The target is the probable GTP-binding protein EngB from bacteria: MIIKSAEFVTSAVKPSQYPLAVLPEVAFAGRSNVGKSSLINTLLNRKRLVKTSSTPGRTQLINFFNINEAFFFVDIPGYGYARVPMAVKKKWGPMIETYITTRKTLKGVVLILDIRRIPGPEEMNMIDWLRHHDIPSVSVLTKSDKLSRSKQQKQLIKITNTLSANKDHFILFSAKSRQGKEKVWSAVKKLIF

The starting design is a 63-residue minibinder: MTEAERQALQAARNWLTVARNPRVGREFLKNLKEEYPEVYALFLKYFSEEEMERYLEEYERLQ

The predicted pose of the binder on its target:
Amino acid sequence: MIIKSAEFVTSAVKPSQYPLAVLPEVAFAGRSNVGKSSLINTLLNRKRLVKTSSTPGRTQLINFFNINEAFFFVDIPGYGYARVPMAVKKKWGPMIETYITTRKTLKGVVLILDIRRIPGPEEMNMIDWLRHHDIPSVSVLTKSDKLSRSKQQKQLIKITNTLSANKDHFILFSAKSRQGKEKVWSAVKKLIF
Amino acid sequence: MTEAERQALQAARNWLTVARNPRVGREFLKNLKEEYPEVYALFLKYFSEEEMERYLEEYERLQ
Repeated sequence: MIIKSAEFVTSAVKPSQYPLAVLPEVAFAGRSNVGKSSLINTLLNRKRLVKTSSTPGRTQLINFFNINEAFFFVDIPGYGYARVPMAVKKKWGPMIETYITTRKTLKGVVLILDIRRIPGPEEMNMIDWLRHHDIPSVSVLTKSDKLSRSKQQKQLIKITNTLSANKDHFILFSAKSRQGKEKVWSAVKKLIF
Repeated sequence: MTEAERQALQAARNWLTVARNPRVGREFLKNLKEEYPEVYALFLKYFSEEEMERYLEEYERLQ
């Protein structure tokens, strides 16, 4: 909850580049432009710590941030970016699979979804893959401020049904209003601690 | 400063925080010792194994 420090550590595409596997960590995954950087920055009380590449497809790296000298937040590059060459798309899957399957200190994945969209094949494949590898996950529905409460509930029902998941799996979040920040921290703390 | 020495100093800084949660602290020490024995040896210049176990036991009593 209280953030004493939050510092970028390194970027990586393969295990030899990861920081020492001694701190617990939680990774953040989601489609490009889903609001992942806004979520991370809101959790850390920062405006621009986590950045998105300004040029699609140039660098797709896993980014490690040291939080309070005690745990990492890991920023997984977004998937599904429309103008990414196929060669880059082919490398993304193996890179993420290697991270998730070899990183012994990974405690869970926060999957970021836009509440305004029904999850597609990429989202369903990610969830199935995390389940297959027994990686705990929590789903955060971003941009909840863009919908009325009535539409939020309608979308939550559709998303829950599409993903065959319990309603409790999802946390509604808005970076603008900071709605859901405490609930996301509670879920992240349970994964780490 | 060598890379291993830098890593040991960083581990010592991490220890001061992770020890407050004994489950995390014990896993931290296990991983450091098992996966990075050279770094662990340097890390012991900052904290003895006996001292670290006392901190973990105290925090376990506090829950």

The site takes in the target's loop from L20 to P24, the patch around E69 and A70, the lysines K4, K104 and K107, and the end of the chain at F193. The binder faces it mainly with its first two helices. All structures and effects here are computed predictions, and none has been checked at the bench. Each mutant is built on and compared with the reference, meaning the best design so far.

## Mutant 1: N31Y

N31, on the binder's second helix, rests against target V22. Next to the reference, the N31Y variant is predicted to bind far worse. It has no reliable placement on the target, so its contacts can't be read. A tyrosine ring may simply be too large to fit beside this loop.

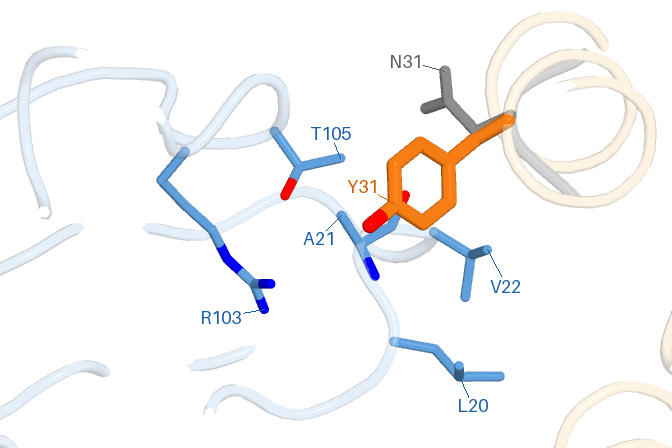
N31Y laid onto the earlier design's pose, with the old side chain gray, the new one orange and target L20, A21, V22, R103 and T105 blue. Only one of the repeated predictions is pictured each time, with dashes for its possible hydrogen bonds; the text counts only contacts that most of the models share.

## Mutant 2: R23S

Binder R23, also on helix 2, hydrogen bonds to the backbone of target F193. With R23S in place, the binder roughly matches the reference in predicted binding. The short serine makes no lasting contact, which suggests the arginine's bond adds little. That is common for exposed hydrogen bonds, where water competes. The reference keeps R23.

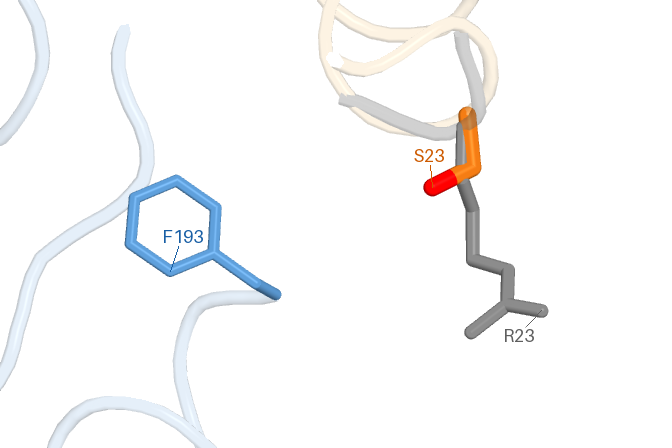
R23S shown with target F193.

## Mutant 3: R23Y+Y36N

Besides R23 and its bond to target F193, this alters Y36, in the loop after helix 2. That tyrosine lies against target L20, A21 and V22 and hydrogen bonds to the A21 backbone. Set against the reference, R23Y+Y36N has far inferior predicted binding, and its pose is uncertain. I suspect the lost ring at 36, since position 23 tolerates serine, but tyrosine at 23 could do harm of its own.

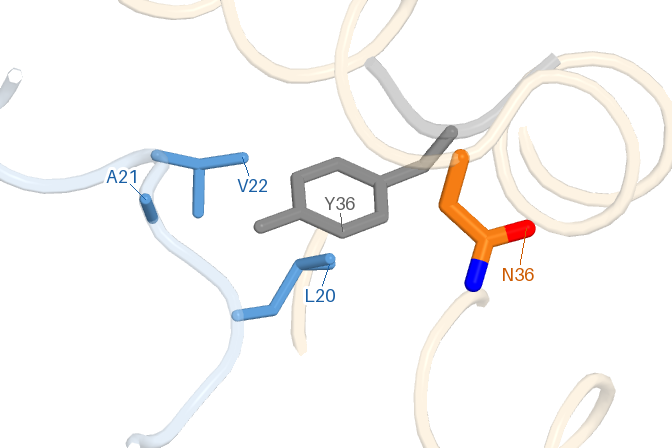
The Y36N change with target L20, A21 and V22.

## Mutant 4: N14F+V39W

N14 on the binder's first helix sits against target L23, while V39 on its third helix only grazes target L20. The N14F+V39W variant is a weaker binder than the reference in the prediction. No dependable pose emerges. Both changes add a large ring, so crowding is plausible, though neither can be singled out.

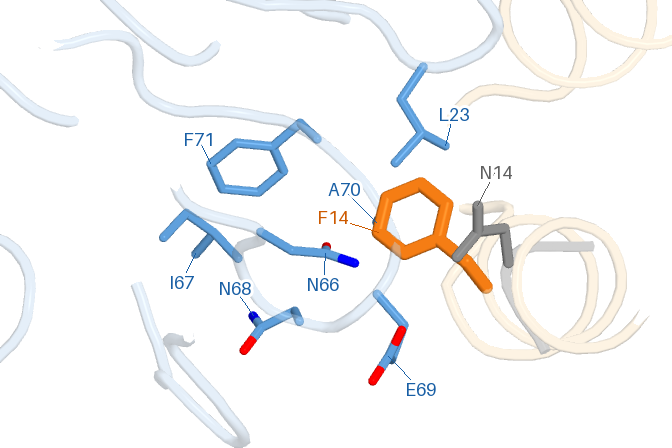
N14F laid onto the earlier design's pose, with target L23 and N66 through F71.

## Mutant 5: Y36E

This time binder Y36, which covers target L20 to V22, changes alone. The Y36E form is expected to grip the target less tightly. Its position on the target is unresolved, but the chemistry offers a likely reason: glutamate puts a charge beside nonpolar side chains and cannot supply the ring's broad surface or the reach of its hydroxyl.

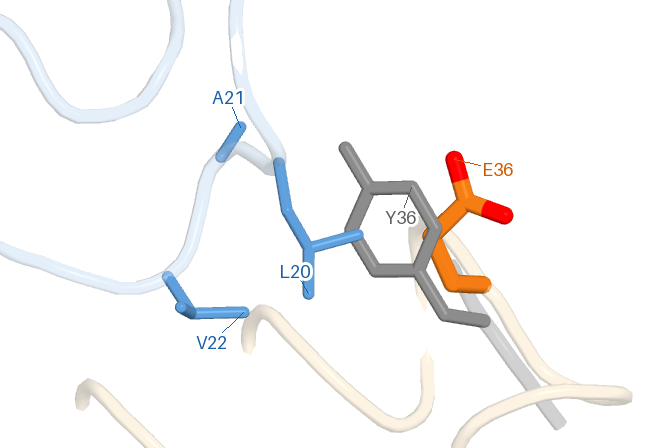
Y36E beside target L20, A21 and V22.

## Mutant 6: V18I

V18 on binder helix 1 touches target A70. Going by the prediction, my guess is that V18I leaves binding about unchanged. Isoleucine keeps A70 and also reaches target L23. There seems to be room for the extra carbon, but an added contact need not be an added benefit. V18 stays.

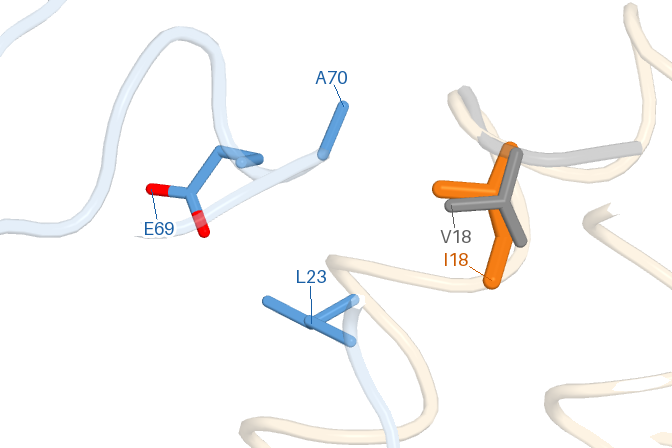
V18I with target L23, E69 and A70.

## Mutant 7: E27I+F28H

On binder helix 2, E27 forms a salt bridge with target K107, and F28 nestles against target V22 and L23. Next to the reference, E27I+F28H binds far worse in the model. It finds no convincing pose. Isoleucine cannot pair with the lysine, and histidine is a smaller, more polar ring on a greasy patch, so either or both could be responsible.

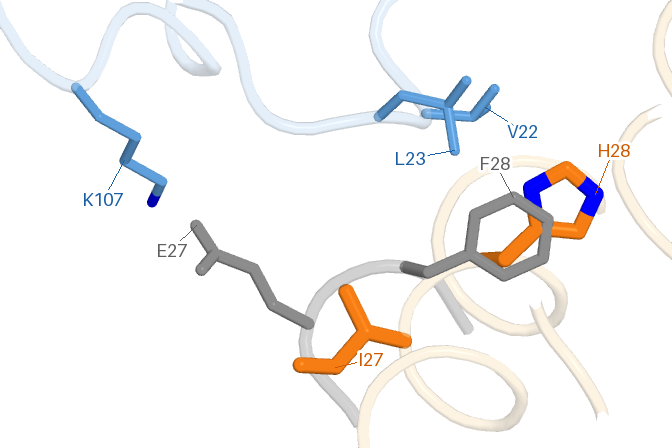
F28H and E27I with target V22, L23 and K107.

## Mutant 8: E27M

Here binder E27, the partner of target K107, is replaced by itself. With E27M in place, the binder is predicted to underperform the reference. The pose is too uncertain to inspect. Methionine is similarly long but uncharged, so I infer that the negative charge is what counts here.

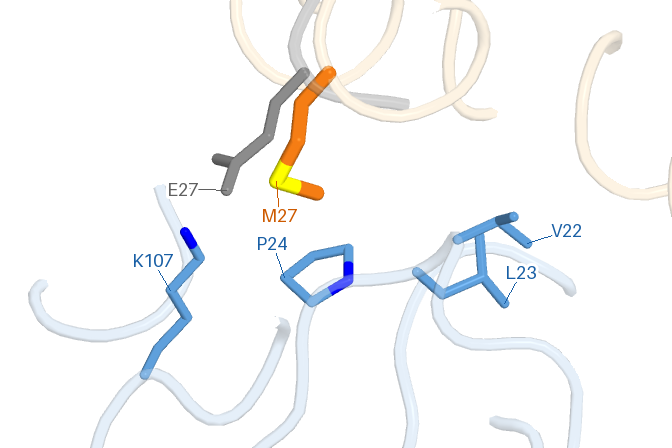
E27M with target V22, L23, P24 and K107.

## Mutant 9: N21H

N21, in the loop joining the binder's first two helices, only brushes target F193. Set against the reference, N21H has superior computed binding. The histidine now lies against F193, and its flat ring probably offers the phenylalanine more surface than a small amide can. N21H is carried forward in the new reference.

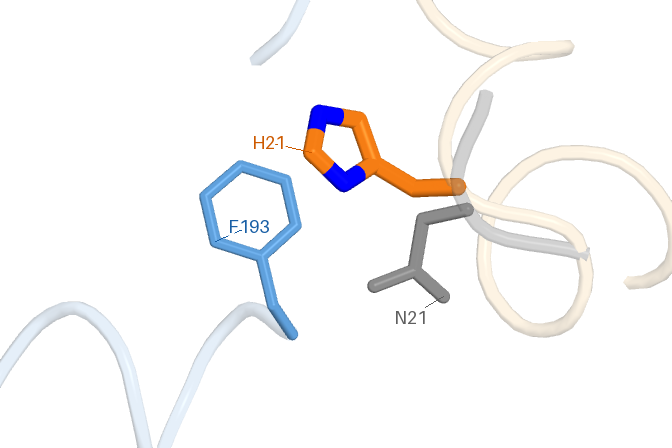
N21H next to target F193.

## Mutant 10: N31Y

The same change is now made with H21 present, and binder N31 still contacts target V22. Compared with this reference, N31Y is predicted to be a far weaker binder. Again it cannot be placed with confidence. The added contact at target F193 apparently does not offset whatever tyrosine disturbs.

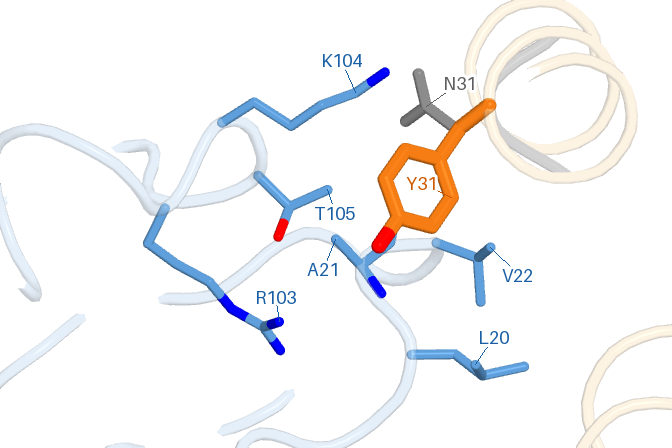
N31Y laid onto the earlier design's pose, with target L20, A21, V22, R103, K104 and T105.

## Mutant 11: Q7Y+F28W

Q7, early in binder helix 1, leans on target L20, and F28 meets target V22 and L23. The Q7Y+F28W form is modelled as gripping the target far less tightly. No trustworthy arrangement comes out. Both side chains grow and might push the helices away from the target loop, but their effects can't be separated.

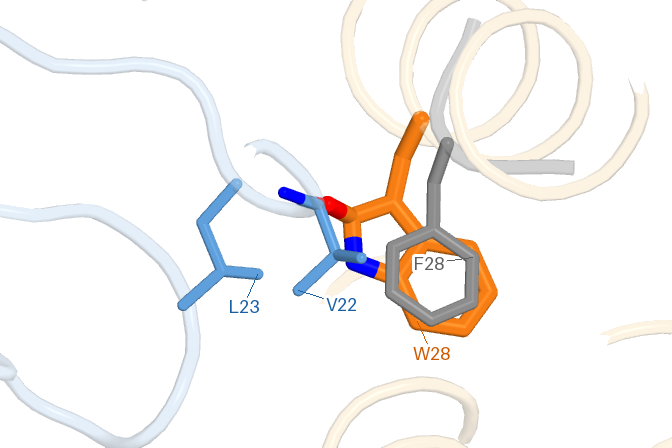
The F28W change with target V22 and L23.

## Mutant 12: F28Y

This adds just a hydroxyl to binder F28, the ring against target V22 and L23. My reading of the prediction is that F28Y weakens binding greatly. The pose becomes unreliable. A snug, nonpolar space would explain this, since a buried hydroxyl needs both room and a hydrogen bond partner. It would also fit the losses in the double mutants containing histidine or tryptophan here.

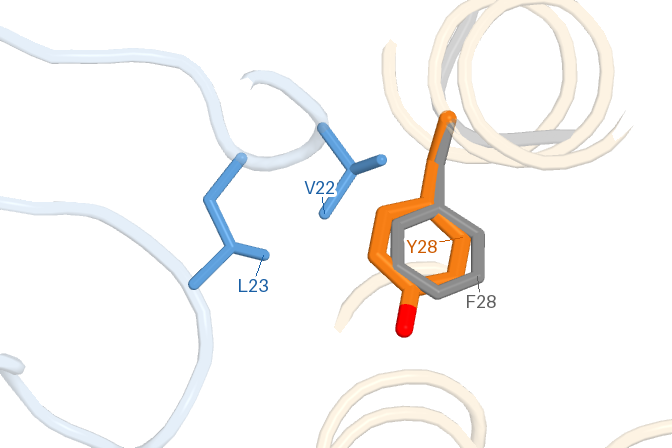
F28Y with target V22 and L23.

## Mutant 13: T17V

T17 on binder helix 1 sits against target A70. Next to the reference, the T17V variant is predicted to bind better. Valine keeps that contact, and nearby binder N14 gains hydrogen bonds to the side chain and backbone of target E69. Swapping a hydroxyl for a methyl preserves the shape while probably suiting the nonpolar alanine better, and may let the helix settle against E69. T17V joins the reference.

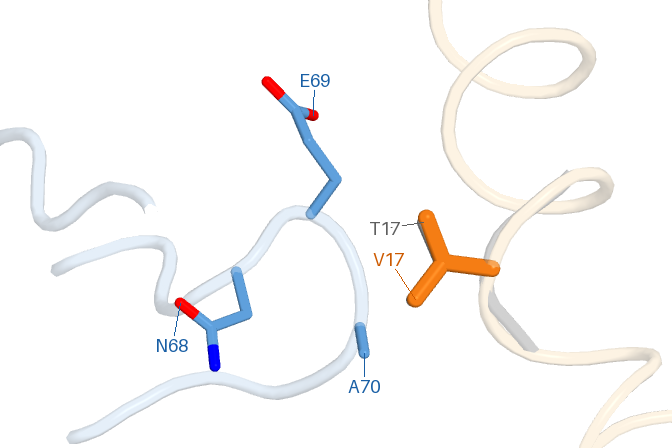
T17V with target N68, E69 and A70.

## Mutant 14: A19S+E35D

A19 on binder helix 1 has no persistent target contact, while E35 at the end of helix 2 forms a salt bridge with target K104. With A19S+E35D in place, the binder is computed to outperform the reference by a wide margin. S19 stays off the interface and D35 keeps the bridge, so these contacts don't explain the gain. The shorter acid might hold the lysine more favorably, or serine might affect the binder's own shape, but neither is tested alone. Both are carried forward.

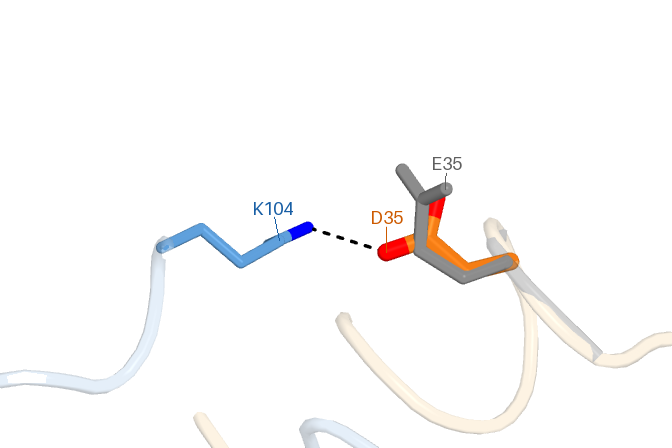
The E35D change with target K104.

## Mutant 15: N31Y

In the current reference, binder N31 touches target V22 and also hydrogen bonds to target K104. Set against it, N31Y shows far inferior predicted binding. The pose is once more in doubt. Losing the K104 bond can't be the whole story, because tyrosine fares just as badly in the earlier backgrounds that lack it. Excess bulk fits every case.

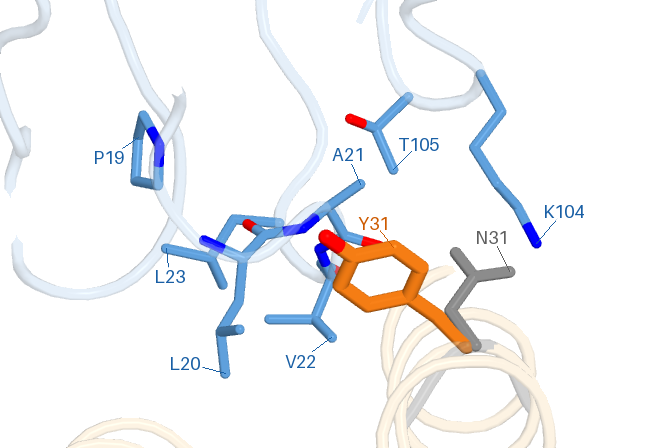
N31Y laid onto the earlier design's pose, with target P19 through L23, K104 and T105.

## Mutant 16: R13N+V24W

Binder R13 on helix 1 forms a salt bridge with target E69, and V24 on helix 2 fits against target P24 and F193. The R13N+V24W variant is a far weaker predicted binder than the reference. N13 hardly reaches E69. W24 keeps the valine's partners, adds target A70, F71 and I192, and hydrogen bonds to the I192 backbone. Meanwhile, binder V17 loses target A70, H21 loses target F193, and R20 is no longer near the like-charged target K4. The big ring seems to wedge its neighbors away, though the missing salt bridge may matter as much.

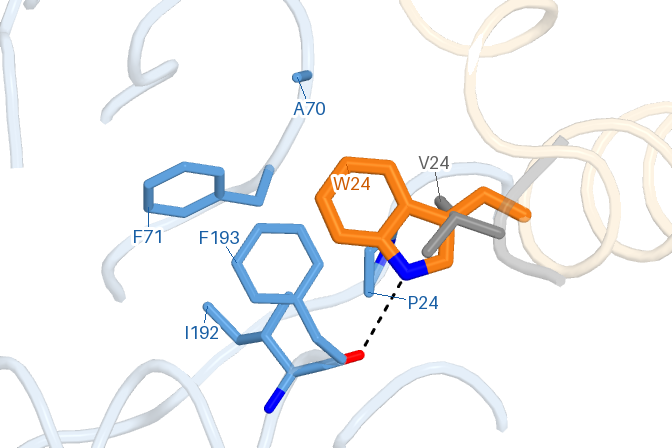
The V24W change with target P24, A70, F71, I192 and F193.

## Mutant 17: R13Y

Now binder R13, paired with target E69, is changed alone. The R13Y form is predicted to grip the target far less tightly. Tyrosine makes no sustained contact. Both replacements at 13 remove the positive charge, so the salt bridge looks important, and V24W need not be the main cause of the previous loss.

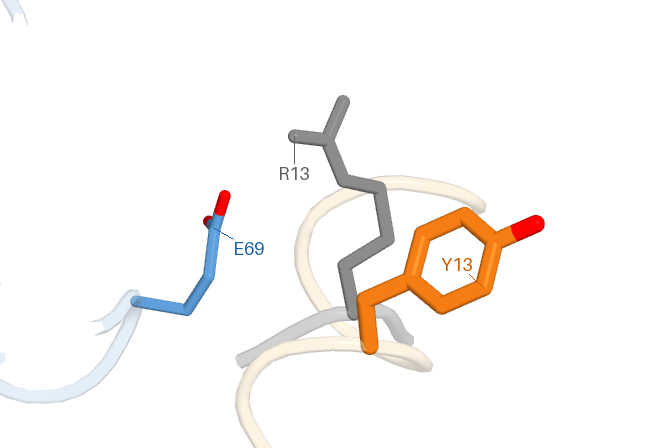
R13Y with target E69.

## What this target wants

The best design is mutant 14, which carries T17V+A19S+N21H+E35D. It has a confidently modelled interface and is predicted to bind far better than the start: MTEAERQALQAARNWLVVSRHPRVGREFLKNLKEDYPEVYALFLKYFSEEEMERYLEEYERLQ

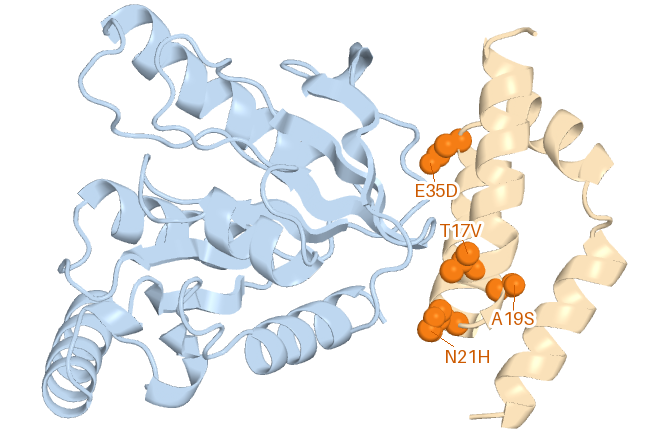
The whole final complex, with the target pale blue, the binder pale orange and side chains that differ from the start as orange spheres.

The predictions favor closely fitted cover for the target's L20 to P24 loop: phenylalanine at binder position 28, tyrosine at 36 and a compact residue such as asparagine at 31. Against target A70, they favor valine over threonine at 17 and accept valine or isoleucine at 18. Target F193 is better served by histidine than asparagine at 21, while 23 can be arginine or serine.

Around that nonpolar core, they favor complementary charges: arginine at binder 13 for target E69, glutamate at 27 for target K107, and an acid at 35 for target K104. Aspartate at 35 is supported only together with serine at 19. The best design also keeps N14, which hydrogen bonds to target E69.

They disfavor removing the charge at binder 13 or 27, putting tyrosine at 28 or 31, and replacing Y36 with an acid. Large rings at 7, 14, 23, 24 and 39 appear only in double mutants that lose ground, so they are suspect without being individually ruled out.